The surface that this nanobody covers, on a bacterial YCII-related domain-containing protein, consists of a helical stretch, a short loop and the edge of a β-strand. The nanobody's CDR3 pairs with the strand, backbone to backbone, while CDR1 and part of the framework rest against the helical stretch. All structures and binding outcomes described here come from computation, not measurement.

Target sequence: MPFMVLAYDGKDAEAPVRRQGARPAHFARVAPEAESGRLLIGGPLTDADGRMIGSMMVLDLPDEAAVHAWLADDPYVRQEVWKDISILPFQVAPLKYRPLSTG

Starting nanobody, numbered sequentially along the chain: QVQLQESGGGLVQPGGSLRLSCAASGSISGIILMGWYRQAPGKQREQVATILSGGATIYADSVKGRFTISRDNAKNTVYLQMNSLKPEDTAVYYCNALSRVSPTRVTMSWGQGTQVTVSS

Predicted starting complex, target first:
């Protein structure tokens, strides 16, 4: 069951530093989640100046309790990067999506 | 907002025991889960134990069989019973809570941490 997760970083001046410090561990954690299909798509949100201010992801998990457990183990939670998180049930429209170009 | 107050840390010999407490106050009706995390010097903070409001528990592999998380709903307090303590358990232990603040939004709250030192 897909869930859309919108996770915003803290608003304090140190929030970008916390994200930068936790980012290697976060990427290492979510890479196998993408391989397994538990993470369907995700990435950073940016403001108009290109600064990272949060994350958006779509998780394929059995229920919202599984989403809570998944979040509790993420480096961005452990390192106090994400402060405010929205979780909504999500349905993927039945379309032929192109894979994104990645480097 | 949820406020968290940890207590029970200290100095203990290898093989000893400690019991940590985390008392929650404030907007406690929305708490979905509470947990213990720890951070040793030079290491990243790691999940130790988590208890969901329904009573299900999660433990890190390194503490299974030695640590037990429990909750007293009447006191809004979560405990971490730590037995057979080892020097590698030395860390600052943090309590956290995931709380629902609206039908679609959750937020994290953290305590200030309590030091646990296991040394001869």
């Amino acid at each position: 069951m897909p869930f859309m997760v919108l996770a915003y970083d803290g608003k304090d001046a140190e929030a970008p530093v916390r994200r930068q410090g936790a980012r290697p561990a976060h990427f290492a954690r979510v890479a196998p989640e993408a391989e397994s299909g538990r993470l369907l798509i995700g990435g950073p949100l940016t403001d108009a100046d290109g600064r990272m201010i949060g994350s958006m992801m779509v998780l394929d998990l059995p229920d919202e309790a599984a989403v809570h457990a998944w979040l509790a183990d993420d480096p961005y939670v452990r390192q106090e990067v994400w402060k405010d998180i929205s979780i909504l049930p999500f349905q993927v429209a039945p379309l032929k999506y192109r894979p994104l170009s990645t480097g | 907002q949820v406020q968290l107050q940890e207590s029970g840390g200290g100095l203990v010999q290898p093989g000893g025991s400690l019991r940590l407490s985390c008392a929650a106050s404030g907007s406690i009706s929305g708490i979905i889960l509470m947990g213990w995390y720890r951070q040793a010097p030079g290491k990243q903070r790691e999940q130790v134990a988590t208890i969901l409001s329904g009573g299900a528990t999660i433990y890190a592999d390194s503490v299974k069989g030695r640590f037990t998380i429990s909750r007293d709903n009447a006191k809004n307090t979560v405990y971490l019973q730590m037995n057979s303590l080892k020097p590698e358990d030395t860390a600052v232990y943090y309590c956290n809570a995931l709380s629902r603040v609206s039908p679609t939004r959750v937020t994290m709250s953290w305590g200030q941490g309590t030091q646990v030192t296991v040394s001869s």

Each mutant is built on the best design so far and compared with it.

The first mutant carries T104P in CDR3. The threonine makes a backbone hydrogen bond with the target's I87 and lies against its L88. The swap is computed to be unfavorable and is dropped. Proline keeps both contacts, so they do not account for the loss. Its ring restricts the backbone and removes an amide hydrogen, which may suit a paired strand poorly.

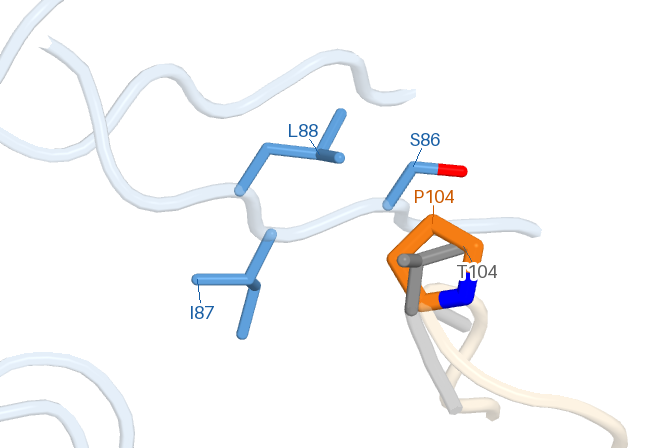
T104P beside the target's S86, I87 and L88, with the old side chain gray, the new one orange and target residues blue. These views use one predicted model apiece and draw its polar contacts as dashes; the discussion ignores those that don't recur across predictions.

Further along CDR3, M108I replaces a methionine that rests on the target's V77. Predicted affinity is much higher, and this mutant becomes the best design so far. Isoleucine touches the same valine, while the binder's R45 stops packing on target R78 and T107 loses its hydrogen bond to the backbone of target K83. These contacts leave the gain unexplained. Plausibly, a stiffer, β-branched side chain fits this hydrophobic spot with less loss of freedom.

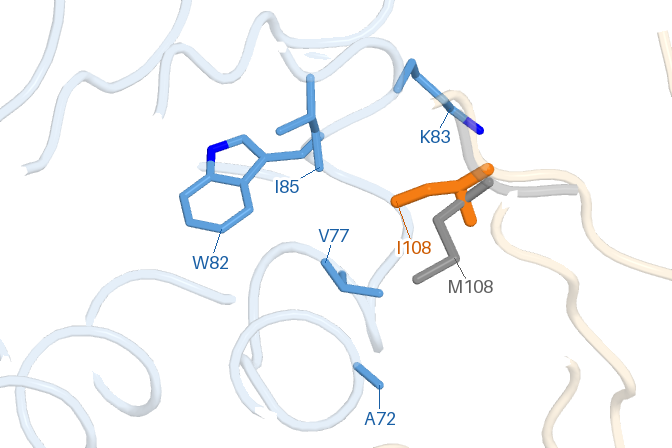
M108I with the target's A72, V77, W82, K83 and I85.

G30N adds a side chain in CDR1, where glycine has no lasting contact with the target. The swap is computed to be neutral and is not kept. Asparagine finds no partner either, which probably explains the indifference. Contacts gained elsewhere, from binder Q44 to the backbone of target G21 and from R45 to target R78, bring no net benefit.

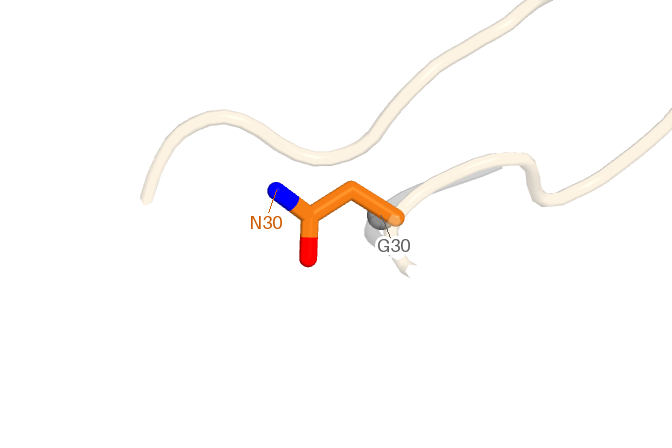
G30N, with no target residue near enough to be drawn.

In CDR2, L52W enlarges a leucine that only grazes the target's A65. Predicted affinity stays about level, so leucine remains. Tryptophan reaches target A69 and the binder's R45 and T107 gain packing, but its Q47 leaves target D73. The position seems to lie at the rim, where a large ring is accommodated to little advantage.

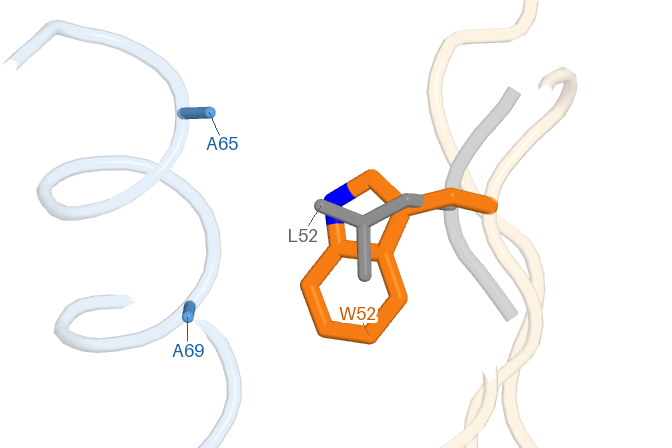
L52W near the target's A65 and A69.

The next mutant combines L52V with R100I, changing that same lightly engaged leucine and a CDR3 arginine that forms a salt bridge with the target's E64. The pair is computed to be strongly unfavorable and is discarded. No reliable binding arrangement emerges, so there are no new contacts to inspect. Isoleucine cannot pair with a carboxylate, making the salt bridge a reasonable suspect, but the valine may also contribute.

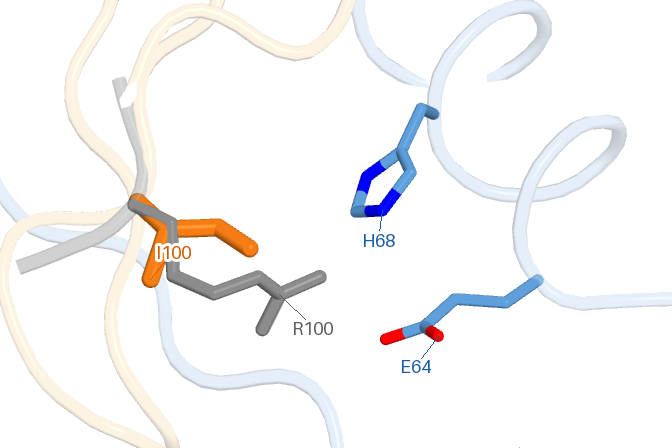
R100I with the target's E64 and H68.

R100K alone changes the partner of target E64 from one basic residue to another. There is little change in predicted affinity, and arginine stays. Lysine preserves the salt bridge, although the binder's R105 and V106 lose some packing along the target strand. Either positive side chain appears able to serve this glutamate.

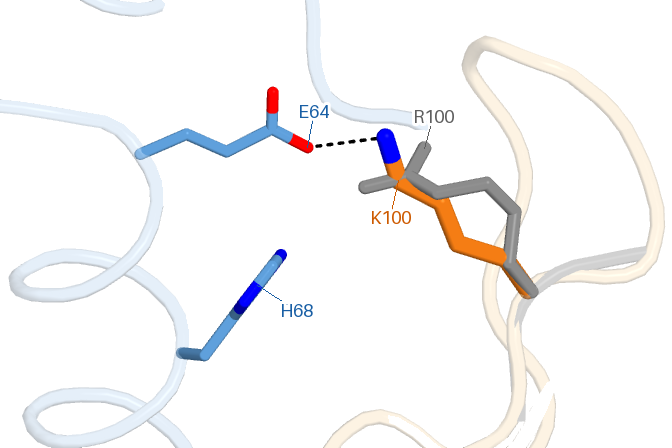
R100K with the target's E64 and H68.

T104Y puts an aromatic ring in place of the threonine that bonds to the backbone of target I87 and touches L88. The result is computed to be about even, and the swap is set aside. Tyrosine retains both contacts. Taken with proline, this suggests that backbone geometry matters more here than side-chain size.

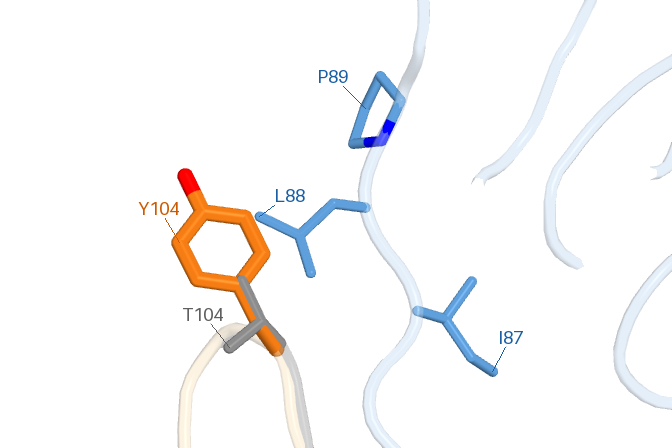
T104Y alongside the target's I87, L88 and P89.

Next door, R105K replaces an arginine that forms a salt bridge with target D84 and leans on S86. Predicted affinity hardly moves, and the swap is not adopted. Lysine lacks the salt bridge and merely brushes target I85 and S86, while the binder's T107 regains its hydrogen bond to the backbone of K83. That bond, or the retained positive charge near D84, may compensate.

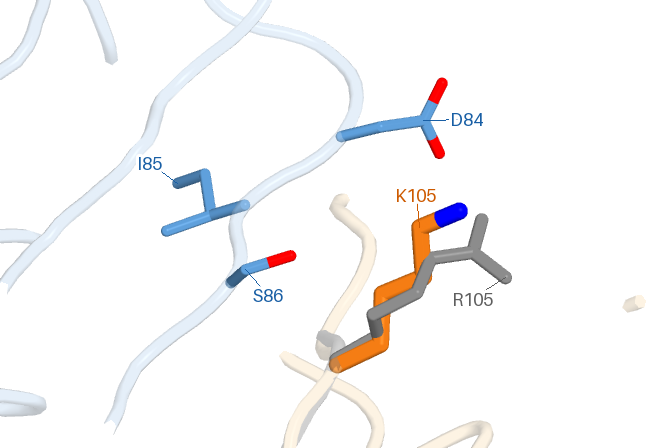
R105K across from the target's D84, I85 and S86.

I32T alters a CDR1 isoleucine that sits against the target's H68. This swap is computed to make no appreciable difference, so isoleucine is retained. Threonine still packs on the histidine and also hydrogen-bonds to it. Elsewhere the binder gains packing on target A65 and V77 and loses some on I85 and S86. The new bond may only repay the cost of taking a hydroxyl out of water.

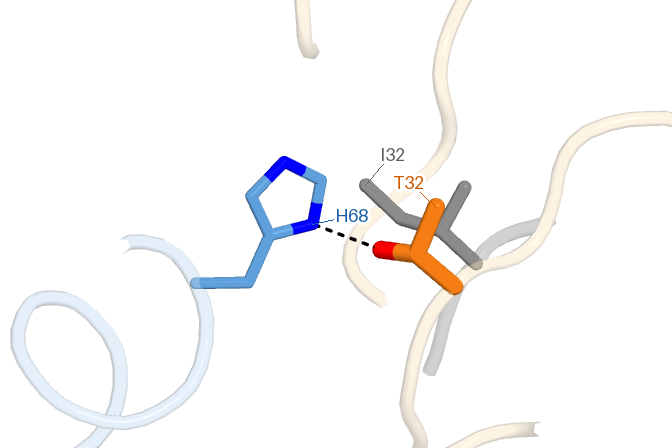
I32T next to the target's H68.

L33Y and T107P arrive together. The CDR1 leucine lies on the target's H68 and A72, and the CDR3 threonine is only in glancing contact with K83 and D84. Predicted affinity is far lower, and neither swap is kept. The complex cannot be modelled with confidence. Tyrosine might crowd the helix, or proline might disrupt the strand pairing, but their effects cannot be separated.

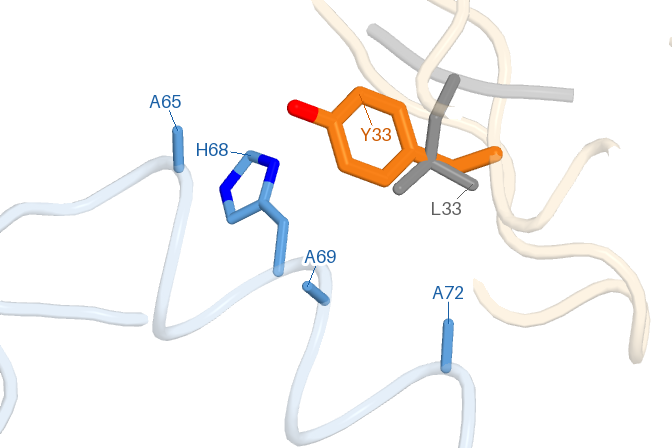
L33Y facing the target's A65, H68, A69 and A72.

With I108H, an imidazole replaces the isoleucine resting on target V77. The swap is computed to be highly unfavorable and is rejected. Again no dependable arrangement is found. Methionine and isoleucine both occupy this spot, so a flat, polar ring probably matches its hydrophobic surroundings badly.

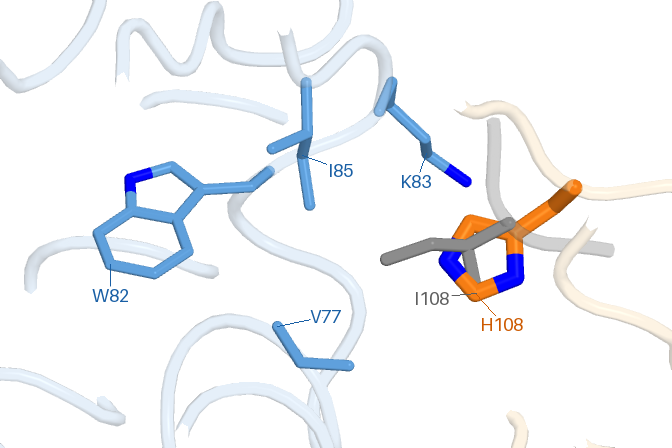
I108H among the target's V77, W82, K83 and I85.

V106I and T107I change adjacent CDR3 residues. The valine packs on target I85 and hydrogen-bonds to its backbone, while the threonine scarcely meets K83 and D84. Predicted affinity is higher, and both swaps enter the best design so far. I106 keeps the backbone bond and shifts its packing to target I87, and I107 settles against D84. The binder's R105 moves its packing from target S86 to D84, and R45 packs on R78 and E80. Larger side chains that remain β-branched probably add contact while preserving the extended backbone, though neither swap can be credited alone.

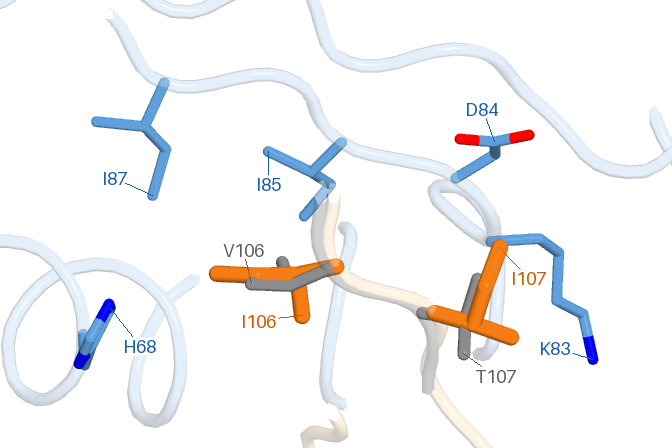
V106I and T107I with the target's H68, K83, D84, I85 and I87.

I32H exchanges the isoleucine lying against target H68 for a histidine. Predicted affinity comes out lower, so the swap is abandoned. The new ring hardly reaches H68. The binder's L33 also loses that residue, and hydrogen bonds from Y37 to target A72 and from Q44 to target Q79 disappear, although I106 gains packing on H68 and I85. Since threonine is tolerated, the trouble seems to be shape more than polarity.

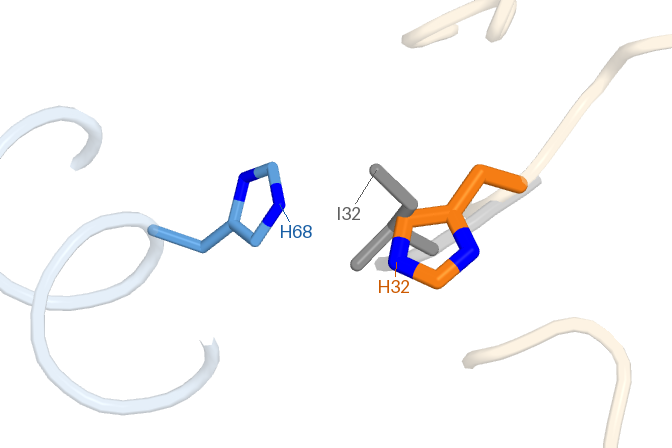
I32H next to the target's H68.

R105L removes the charge from an arginine that now both packs on target D84 and forms a salt bridge with it. This is computed to be unfavorable, and arginine stays. Leucine only skims target D84, I85 and S86. The binder's I107 loses its packing on D84 and Q44 its bond to Q79, while R100 gains a hydrogen bond to H68. Lysine, in an earlier background, gives up the salt bridge at no evident cost, so positive charge near the aspartate may matter more than the exact pairing.

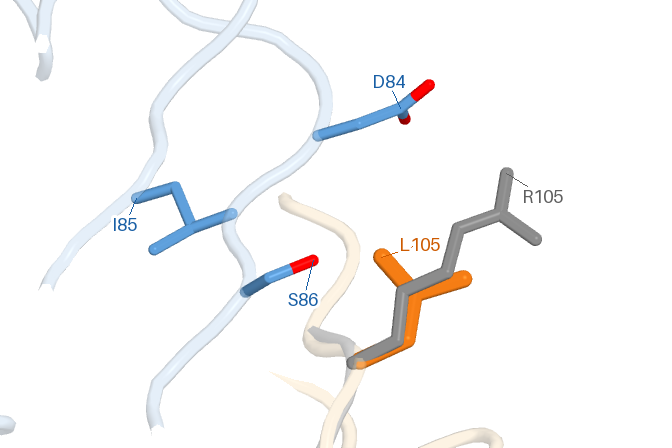
R105L across from the target's D84, I85 and S86.

Another mutant pairs I32H with T104S, replacing the isoleucine on target H68 and the threonine that engages I87 and L88. Together they lower predicted affinity and are not carried forward. Serine maintains the threonine's contacts, whereas histidine again makes little contact with H68 and the binder's L33 again loses it. Because I32H is unfavorable alone, it could account for the result, and the effect of serine remains uncertain.

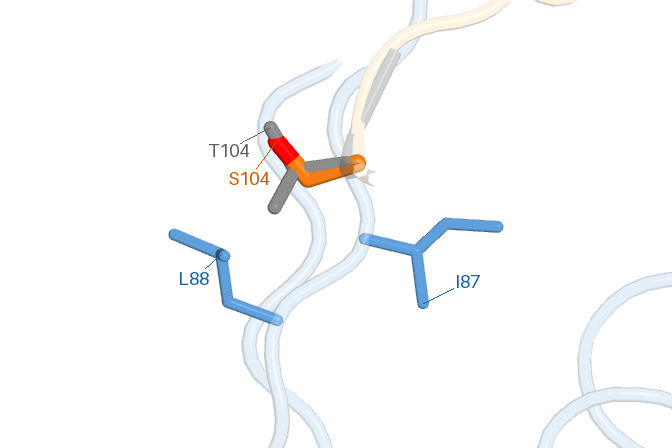
T104S beside the target's I87 and L88.

L98F changes a CDR3 leucine that, by now, only brushes the target's H68. The swap is computed to be favorable and is kept. Phenylalanine spreads across target H68, L71, A72 and V77, while the binder's R105 gives up its packing on D84 but holds the salt bridge. The ring appears to fill a largely hydrophobic space that leucine leaves open.

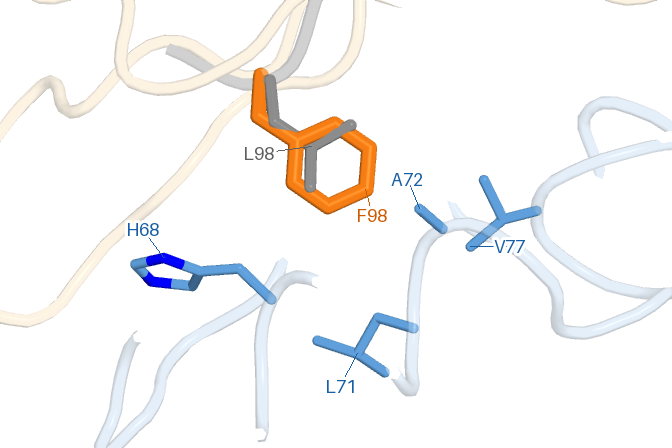
L98F against the target's H68, L71, A72 and V77.

This mutant is the best design overall. It carries L98F, V106I, T107I and M108I, its complex is modelled with confidence, and its predicted affinity is much higher than that of the starting nanobody.

Final sequence: QVQLQESGGGLVQPGGSLRLSCAASGSISGIILMGWYRQAPGKQREQVATILSGGATIYADSVKGRFTISRDNAKNTVYLQMNSLKPEDTAVYYCNAFSRVSPTRIIISWGQGTQVTVSS

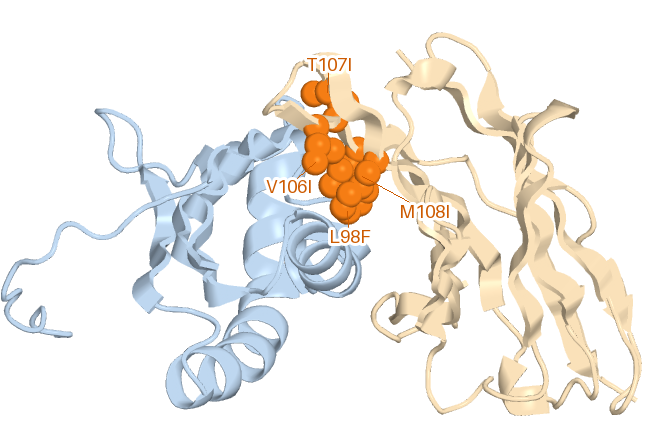
The whole final complex, with the target pale blue, the binder pale orange and the side chains that differ from the start as orange spheres.

Against this target, the predictions favor hydrophobic side chains fitted to the helical face: phenylalanine at binder position 98 over H68, L71, A72 and V77, and isoleucine at 108 on V77. They favor an extended CDR3 whose positions 104, 106 and 108 bond to the backbone of target I87, I85 and K83, with isoleucines at 106 and 107 supported as a pair. Basic residues suit binder positions 100 and 105, opposite target E64 and D84, and a compact, β-branched residue suits 32, against H68. The binder's L33 also covers H68, while framework Y37, R45 and W110 hold target A72, R78 and E80.

Extra bulk at binder positions 30, 52 and 104 brings no predicted gain. The predictions argue against histidine at 32 or 108, proline at 104 and leucine at 105, and against the combinations L52V with R100I and L33Y with T107P.